The target was a thioesterase family protein from Actinomycetes.

Target sequence: MTEYSLPIVPRFAEIDQQNVVFNAHYLTWFDEALTGYFDHLDASYPDLMSAGLDMQLVHSEIDYAAPVRWRDAVRVAVVCERVGTTSFTIGFSVLRRRDDSAEILAVAGRNVYVVVSTDDWTKRPVPEKLRKVLS

Starting nanobody, numbered sequentially like the target: QVQLVESGGGLVQAGGSLRLSCAASGFDVDEGWRYWYRQAPGKEREWVAAISWSGKLKEYADSVKGRFTISRDNAKNTVYLQMNSLKPEDTAVYYCYVKIGTEYWGQGTQVTVSA

Modelled complex:
């Protein structure tokens, strides 16, 4: 299976009082990685918008297995787990490497998105072009 | 009740292969990521591999990349770890793990790799 991953440089401002990346920022990293994933598949977010469609995040699950700290080498791997009629599910893994240590899986997640019309914000089928590249 | 049962461990010579299984019950096959961890004597438990609920995303610790393969058979609610080119440093108790609200660990299966 061909994987897509986005390198992430943790920002100093993302570090909380406990010297680790604050848990909410992983959702931002997932969003960045999803954007890159769609670009990689030649199915960009602007193309979706130009077709009068958008996507809404309706559900997230995140498991925090190990902390990420400033100066860790991080990548977010992305895959489409399932394509439904009006929704799709994206899986994420956050891998970190610290100095000489082995890469470990720090955070695992999945997000569910629904496709909506930008005209009336009702659910719409996943466009065939998007369905094809996500399958 | 969630149960995880590992099997397939044993004694093997360096360069050999083993296939570990983790049979699971008490939860839906679609409910989470599945994991393998291991713990060598005198060391902390360490992550080895993970697989997403669909099986499409697989991740490995550096020390096992290219040698170990995680897979799942959803019809049997079972996760596998195929371990090839085994080294003495792979000697450990191997645990399967899932988090469904709370953490669930199997009892572990011993893998011993002789020089």
């Amino acid at each position: 299976m061909t994987e897509y991953s986005l390198p992430i440089v943790p920002r100093f401002a993302e570090i909380d009082q406990q010297n680790v990346v604050f848990n909410a920022h992983y959702l931002t990293w997932f969003d960045e990685a999803l954007t890159g994933y769609f670009d990689h598949l030649d199915a960009s977010y602007p193309d979706l918008m130009s077709a009068g469609l958008d996507m809404q995040l309706v559900h997230s699950e995140i498991d925090y297995a190990a902390p990420v700290r400033w100066r860790d080498a991080v990548r977010v791997a992305v895959v489409c787990e399932r394509v439904g009629t009006t929704s799709f599910t994206i899986g994420f893994s956050v891998l970190r490497r610290r100095d000489d240590s082995a890469e470990i899986l720090a955070v695992a997640g999945r997000n569910v998105y629904v496709v909506v019309s930008t005209d009336d914000w009702t659910k719409r089928p996943v466009p065939e072009k998007l369905r094809k590249v996500l399958s | 009740q969630v149960q995880l049962v590992e099997s397939g461990g044993g004694l093997v010579q360096a360069g050999g292969s083993l296939r570990l299984s983790c049979a699971a019950s008490g939860f839906d096959v679609d409910e989470g990521w599945r994991y393998w961890y291991r713990q060598a004597p005198g060391k902390e438990r360490e992550w080895v591999a993970a697989i997403s609920w669909s099986g499409k995303l697989k991740e490995y610790a550096d020390s096992v990349k290219g040698r170990f393969t995680i897979s799942r058979d959803n019809a049997k609610n079972t996760v596998y770890l195929q371990m090839n080119s085994l080294k003495p440093e792979d000697t450990a108790v191997y645990y399967c793990y899932v988090k469904i609200g709370t953490e669930y660990w199997g009892q572990g299966t011993q893998v011993t790799v002789s020089a």

Every structure and binding call here came from prediction, and none was measured.

The first variant put W33F and E59D on the binder, and predicted affinity fell far below that of the start, our running best. W33 in CDR1 had rested on target A108, while E59 in CDR2 had formed a salt bridge with target R75 and a hydrogen bond with S93. No reliable pose emerged. Both replacements shortened a side chain, so either may have fallen short of its partners.

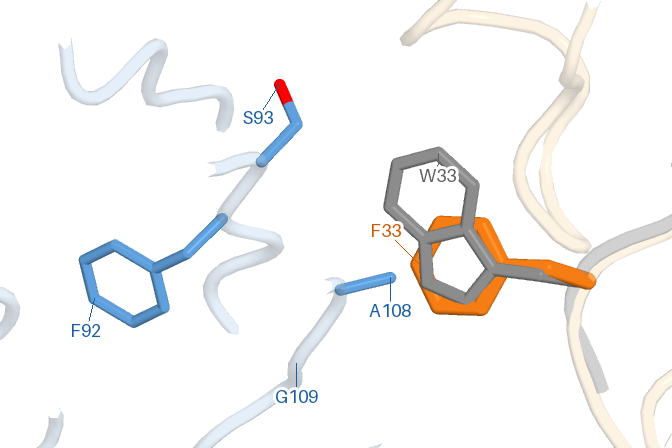
W33F overlaid on the earlier pose near target S93 and A108, with the old side chain gray, the new one orange and target residues blue. Here and below, any dashes link polar atoms that lie close in one sampled model; the text follows the consensus of the predictions, so the two can differ.

Next came S54G and K56G, and the predicted verdict was a roughly equivalent binder. In CDR2, S54 had hydrogen-bonded to target E81, and K56 had lain against target M1 and V79. Both new glycines, along with binder G55, bonded to E81 through their backbones, which perhaps made up for the lost side chains. I kept the starting design.

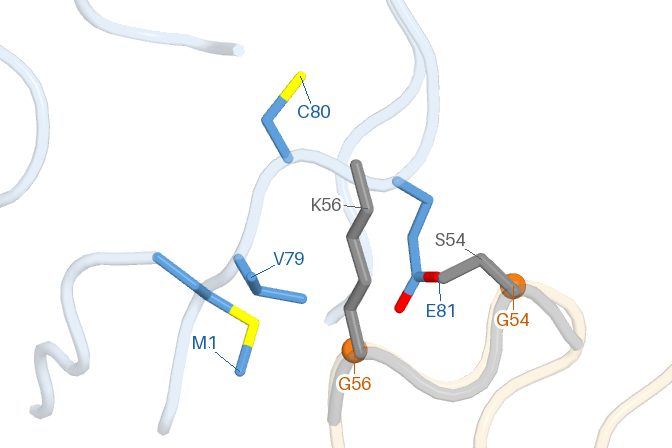
S54G and K56G beside target M1, V79, C80 and E81.

The predicted affinity of the E31L and Y35H variant came out far behind the running best. In CDR1, E31 had only grazed target R110, whereas Y35 had pressed against L105. Histidine, smaller and more polar, may have covered that leucine poorly, but the variant's placement was too uncertain to tell.

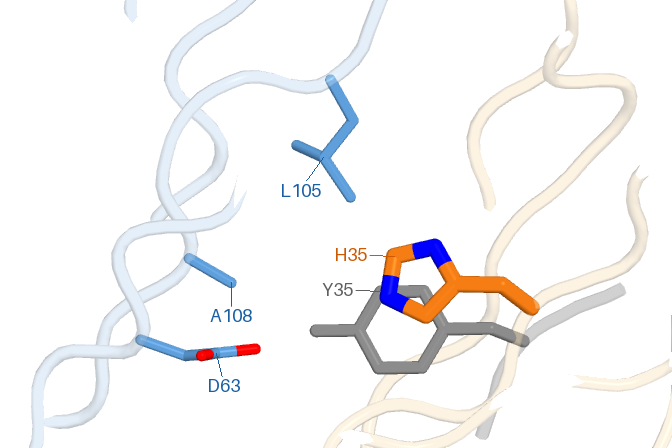
Y35H near target D63, L105 and A108.

E31W with G55A left a much weaker binder in the model, with no dependable pose. Binder E31 and G55 had merely brushed target R110 and E81 respectively, so lost contacts explained little. Tryptophan may have been too bulky, or the CDR2 turn may have needed glycine's backbone freedom.

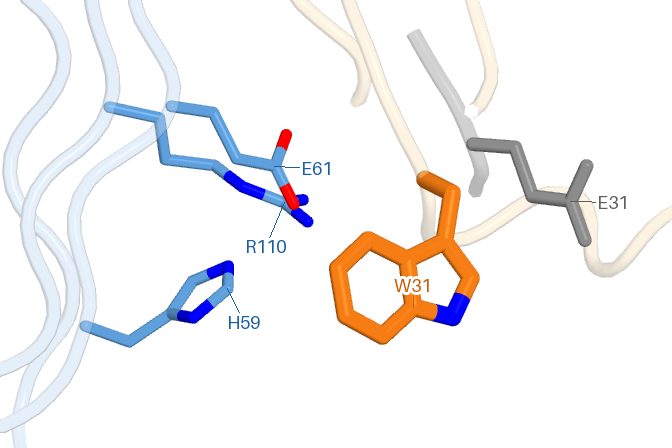
E31W near target H59, E61 and R110.

With S52P and S54N, the binder was expected to bind far less tightly. Both CDR2 serines had hydrogen-bonded to target E81, and the variant found no convincing pose. Proline has neither a hydroxyl nor a backbone NH to offer a carboxylate, and asparagine may have fitted the turn poorly.

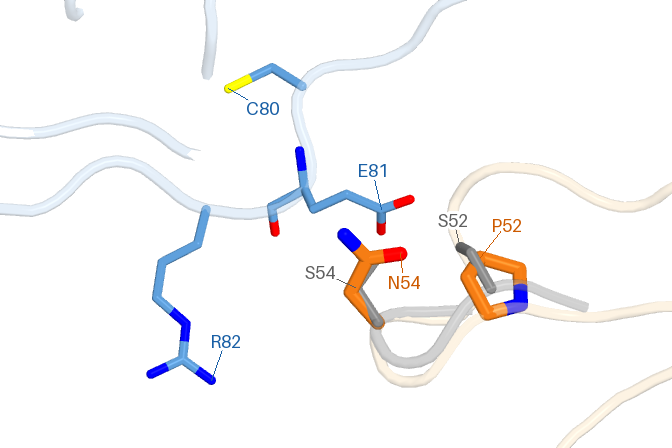
S52P and S54N overlaid on the earlier pose, beside target C80, E81 and R82.

With S52N and K56F on the binder, predicted affinity dropped sharply, and the model could not place it reliably. Asparagine can donate hydrogen bonds, but perhaps not from where the short serine had reached target E81. Phenylalanine, meanwhile, put a rigid ring where a flexible lysine had lain along target M1 and V79.

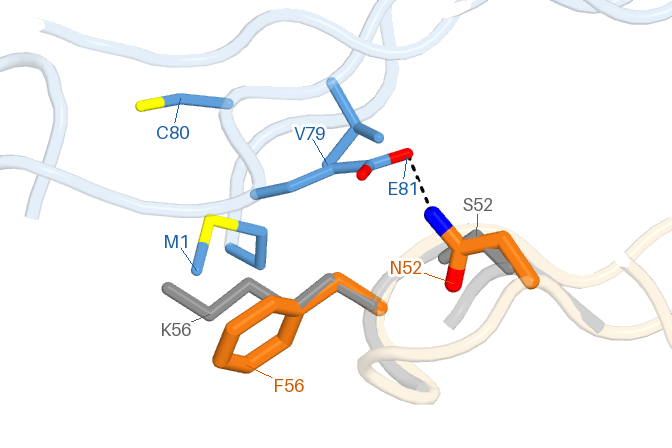
S52N and K56F near target M1, V79, C80 and E81.

For S54Y with E59R, the computed verdict was a severely impaired binder, lacking a trustworthy pose. Tyrosine brought a large ring to the serine's spot beside target E81. Arginine reversed the charge that had paired with target R75, plausibly turning attraction into repulsion.

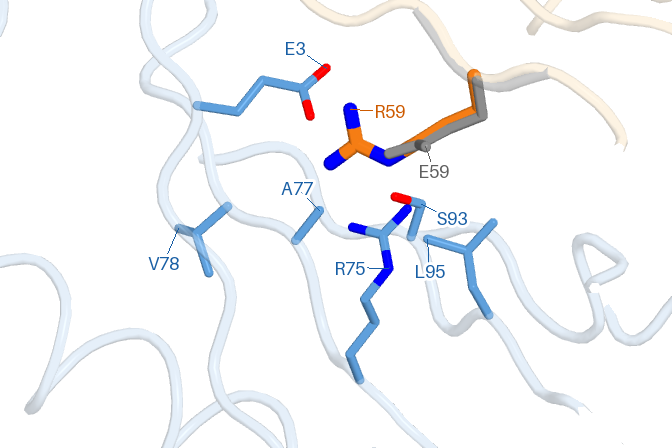
E59R overlaid on the earlier pose, near target R75, S93 and L95.

The predicted affinity of the E31N and E103G variant came out far ahead. Binder N31 skimmed target R110 just as the glutamate had, and binder position 103, in CDR3, had no lasting target contact before or after. These contacts did not explain the gain, though removing two negative charges or altering loop shape might have. Both replacements entered the running best.

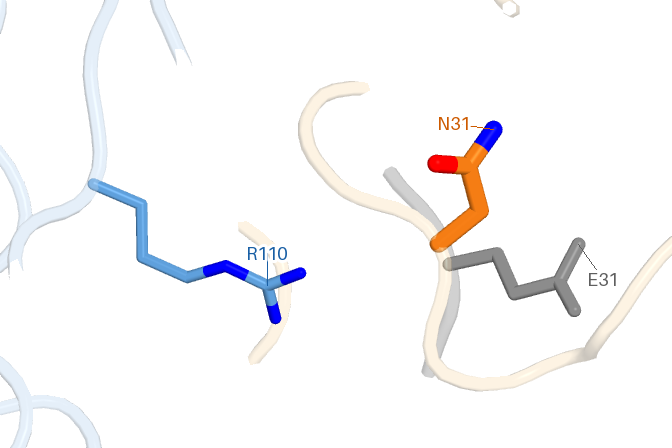
E31N beside target R110.

D30S with R34M, both in CDR1, left a weaker binder in the prediction. The backbone of D30 had hydrogen-bonded to target R110, which the serine hardly reached. Neither residue at binder position 34 held a steady contact, yet binder W33 lost its hold on target S93 and G109, and binder Y35 on L105. That suggested the loop had shifted.

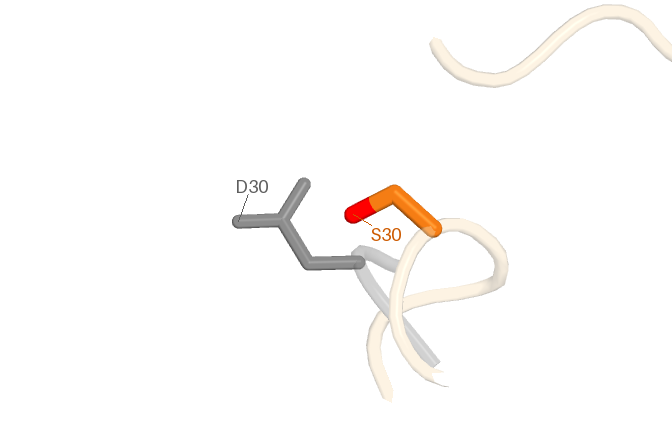
D30S with the old binder overlaid on the new pose, and no target residue near enough to draw.

With D30E and E59D, the binder was expected to bind much less tightly, and its pose was unresolved. Both replacements preserved charge, lengthening the residue near target R110 and shortening the one that bridged to target R75. This second setback involving E59D suggested that reach mattered at binder position 59, although neither variant isolated it.

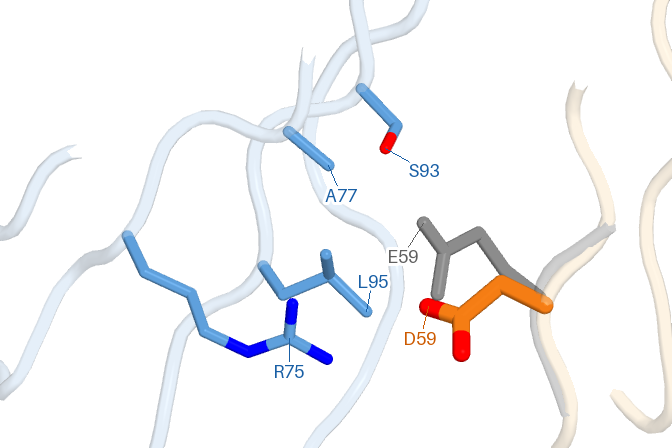
E59D overlaid on the earlier pose, near target R75, A77, S93 and L95.

Putting L57F and K99T on the binder lowered predicted affinity steeply, and no credible pose remained. L57 in CDR2 had nestled against target A77, V79 and F92, a hydrophobic patch where a ring may not have fitted. K99 in CDR3 had rested against target D63, and threonine offered neither its length nor its positive charge.

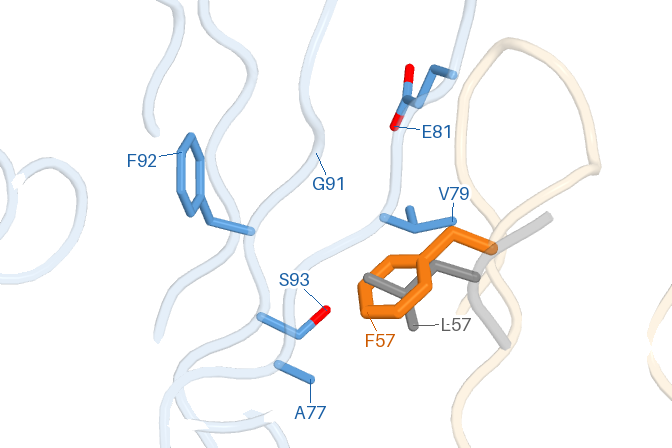
L57F near target A77, V79 and F92.

For D28T with W53G, the predicted verdict was an improved binder. Position 28 in CDR1 made no steady contact either way. W53 in CDR2 had leaned on target E81, R82 and R110, whereas the glycine hydrogen-bonded to E81 through its backbone. Binder K56 gained a bond to the target's C80 backbone, and binder W33 gained packing against G109. Losing the large ring may have let the loops settle closer. Both replacements joined the running best.

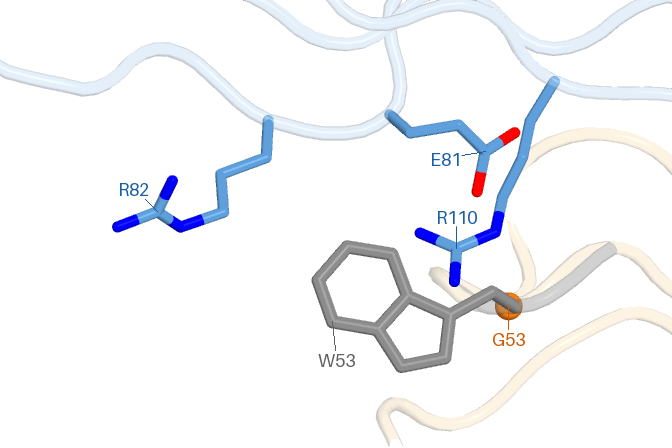
W53G beside target E81, R82 and R110.

The predicted affinity of the D30S and I100V variant came out about even. Binder D30 had by then formed a salt bridge with target R110, which serine gave up, while position 100 in CDR3 stayed uninvolved. The bridge therefore seemed dispensable, hinting that R34M had caused the earlier decline, though in a different background. The running best stood.

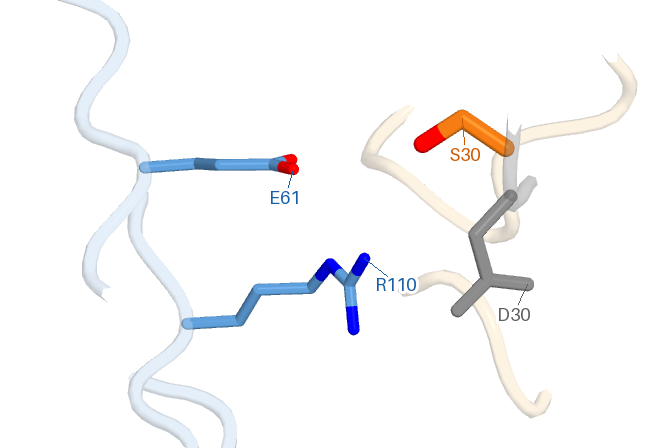
D30S near target E61 and R110.

N31P with E59Y left a far weaker binder in the model. Tyrosine kept the hydrogen bond to target S93 and lay against L95 and L105, but lost the salt bridge to R75. Proline still only brushed target R110, yet binder W33 and Y35 lost packing against the target. The missing charge pair, a distorted CDR1 or both could have been responsible.

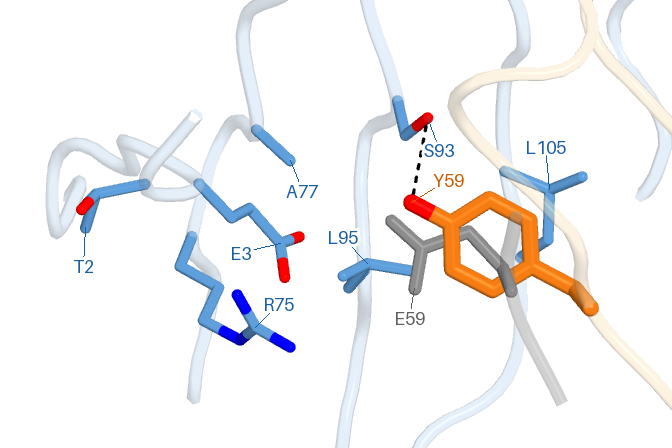
E59Y near target R75, S93, L95 and L105.

With K56F and E59S, the binder was expected to bind far less tightly and had no settled pose. K56 had lain against target V79 and bonded to the C80 backbone, and a phenylalanine side chain cannot make that bond. Serine was uncharged and probably too short to stand in for E59 between target R75 and S93.

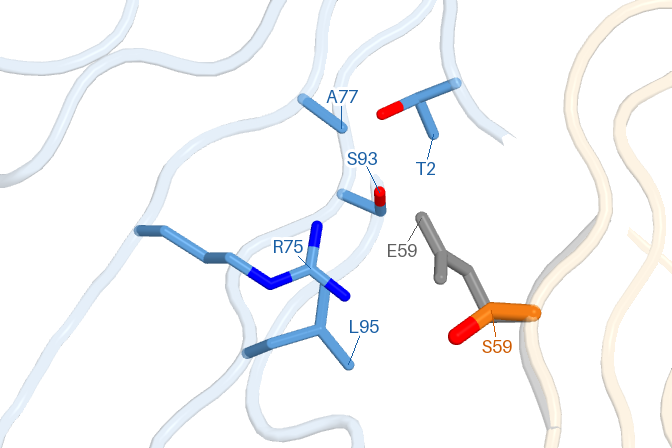
E59S overlaid on the earlier pose, near target R75, S93 and L95.

With Y35K and S54E on the binder, predicted affinity decreased greatly, and the pose became unreliable. Y35 had both hydrogen-bonded to target D63 and covered L105, a double role that suits a ring with a hydroxyl. S54 had bonded to target E81, so a glutamate there would likely have set one negative charge against another.

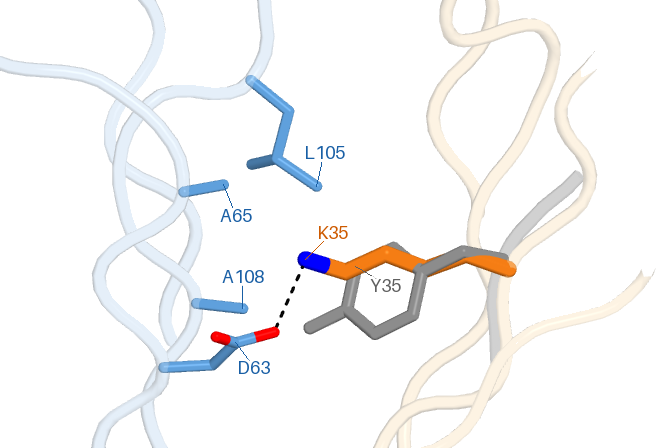
Y35K near target D63, A65, L105 and A108.

For S52T with G55W, the computed verdict was a badly impaired binder that could not be placed with confidence. Threonine kept the kind of hydroxyl that had bonded to target E81 but added a methyl branch, while tryptophan replaced a glycine at the edge of that same residue. Either could have crowded the CDR2 turn.

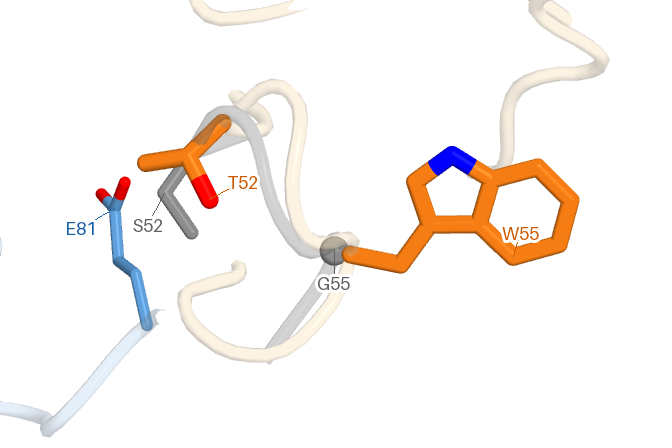
S52T and G55W beside target E81.

The predicted affinity of the G55R and E59S variant came out far behind, without a convincing pose. Arginine might in principle have paired with target E81, but it cost the turn its flexible glycine, and serine removed the charge facing target R75. The two effects could not be separated.

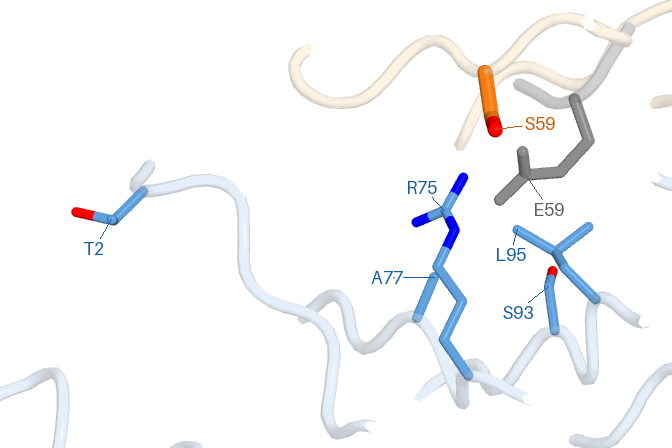
E59S near target R75, A77, S93 and L95.

The best design overall carried D28T, E31N, W53G and E103G. It was predicted to bind far better than the start, with moderate confidence in its interface.

Final sequence: QVQLVESGGGLVQAGGSLRLSCAASGFTVDNGWRYWYRQAPGKEREWVAAISGSGKLKEYADSVKGRFTISRDNAKNTVYLQMNSLKPEDTAVYYCYVKIGTGYWGQGTQVTVSA

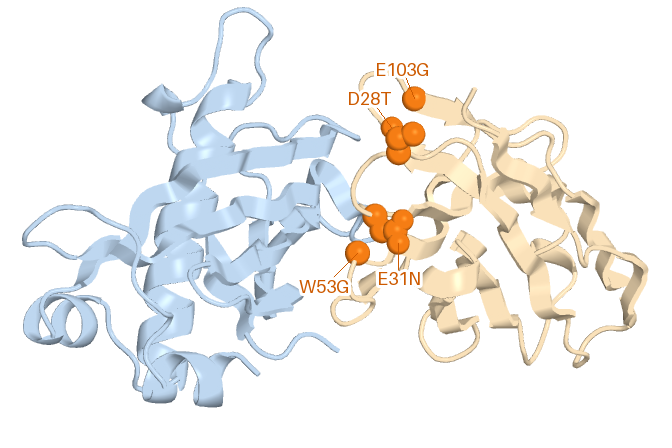
The whole final complex, with the target pale blue, the binder pale orange and side chains that differ from the start as orange spheres.

So what did this target want? The predictions favored a compact CDR2 turn offering hydrogen bonds to target E81, with serine at binder position 52, glycine at 53 and 55, and serine or glycine at 54. They favored leucine at 57 against target A77, V79 and F92, and glutamate at 59 reaching target R75 and S93. Lysine suited 56, although glycine was tolerated alongside S54G.

In CDR1, they favored aromatics, with W33 over target S93, A108 and G109, and Y35 spanning target D63 and L105. Binder K99 also met D63, and asparagine at 31 and glycine at 103 came with the largest predicted gain. In the framework, which was never varied, W47 covered target I104 and L105, while D62 and K65 paired with target R97 and E103.

The predictions argued against larger side chains at binder positions 52, 54 and 55, phenylalanine at 56 or 57, and shortening, neutralizing or reversing the charge of E59. Because every variant carried two replacements, these preferences remained inferences from pairs.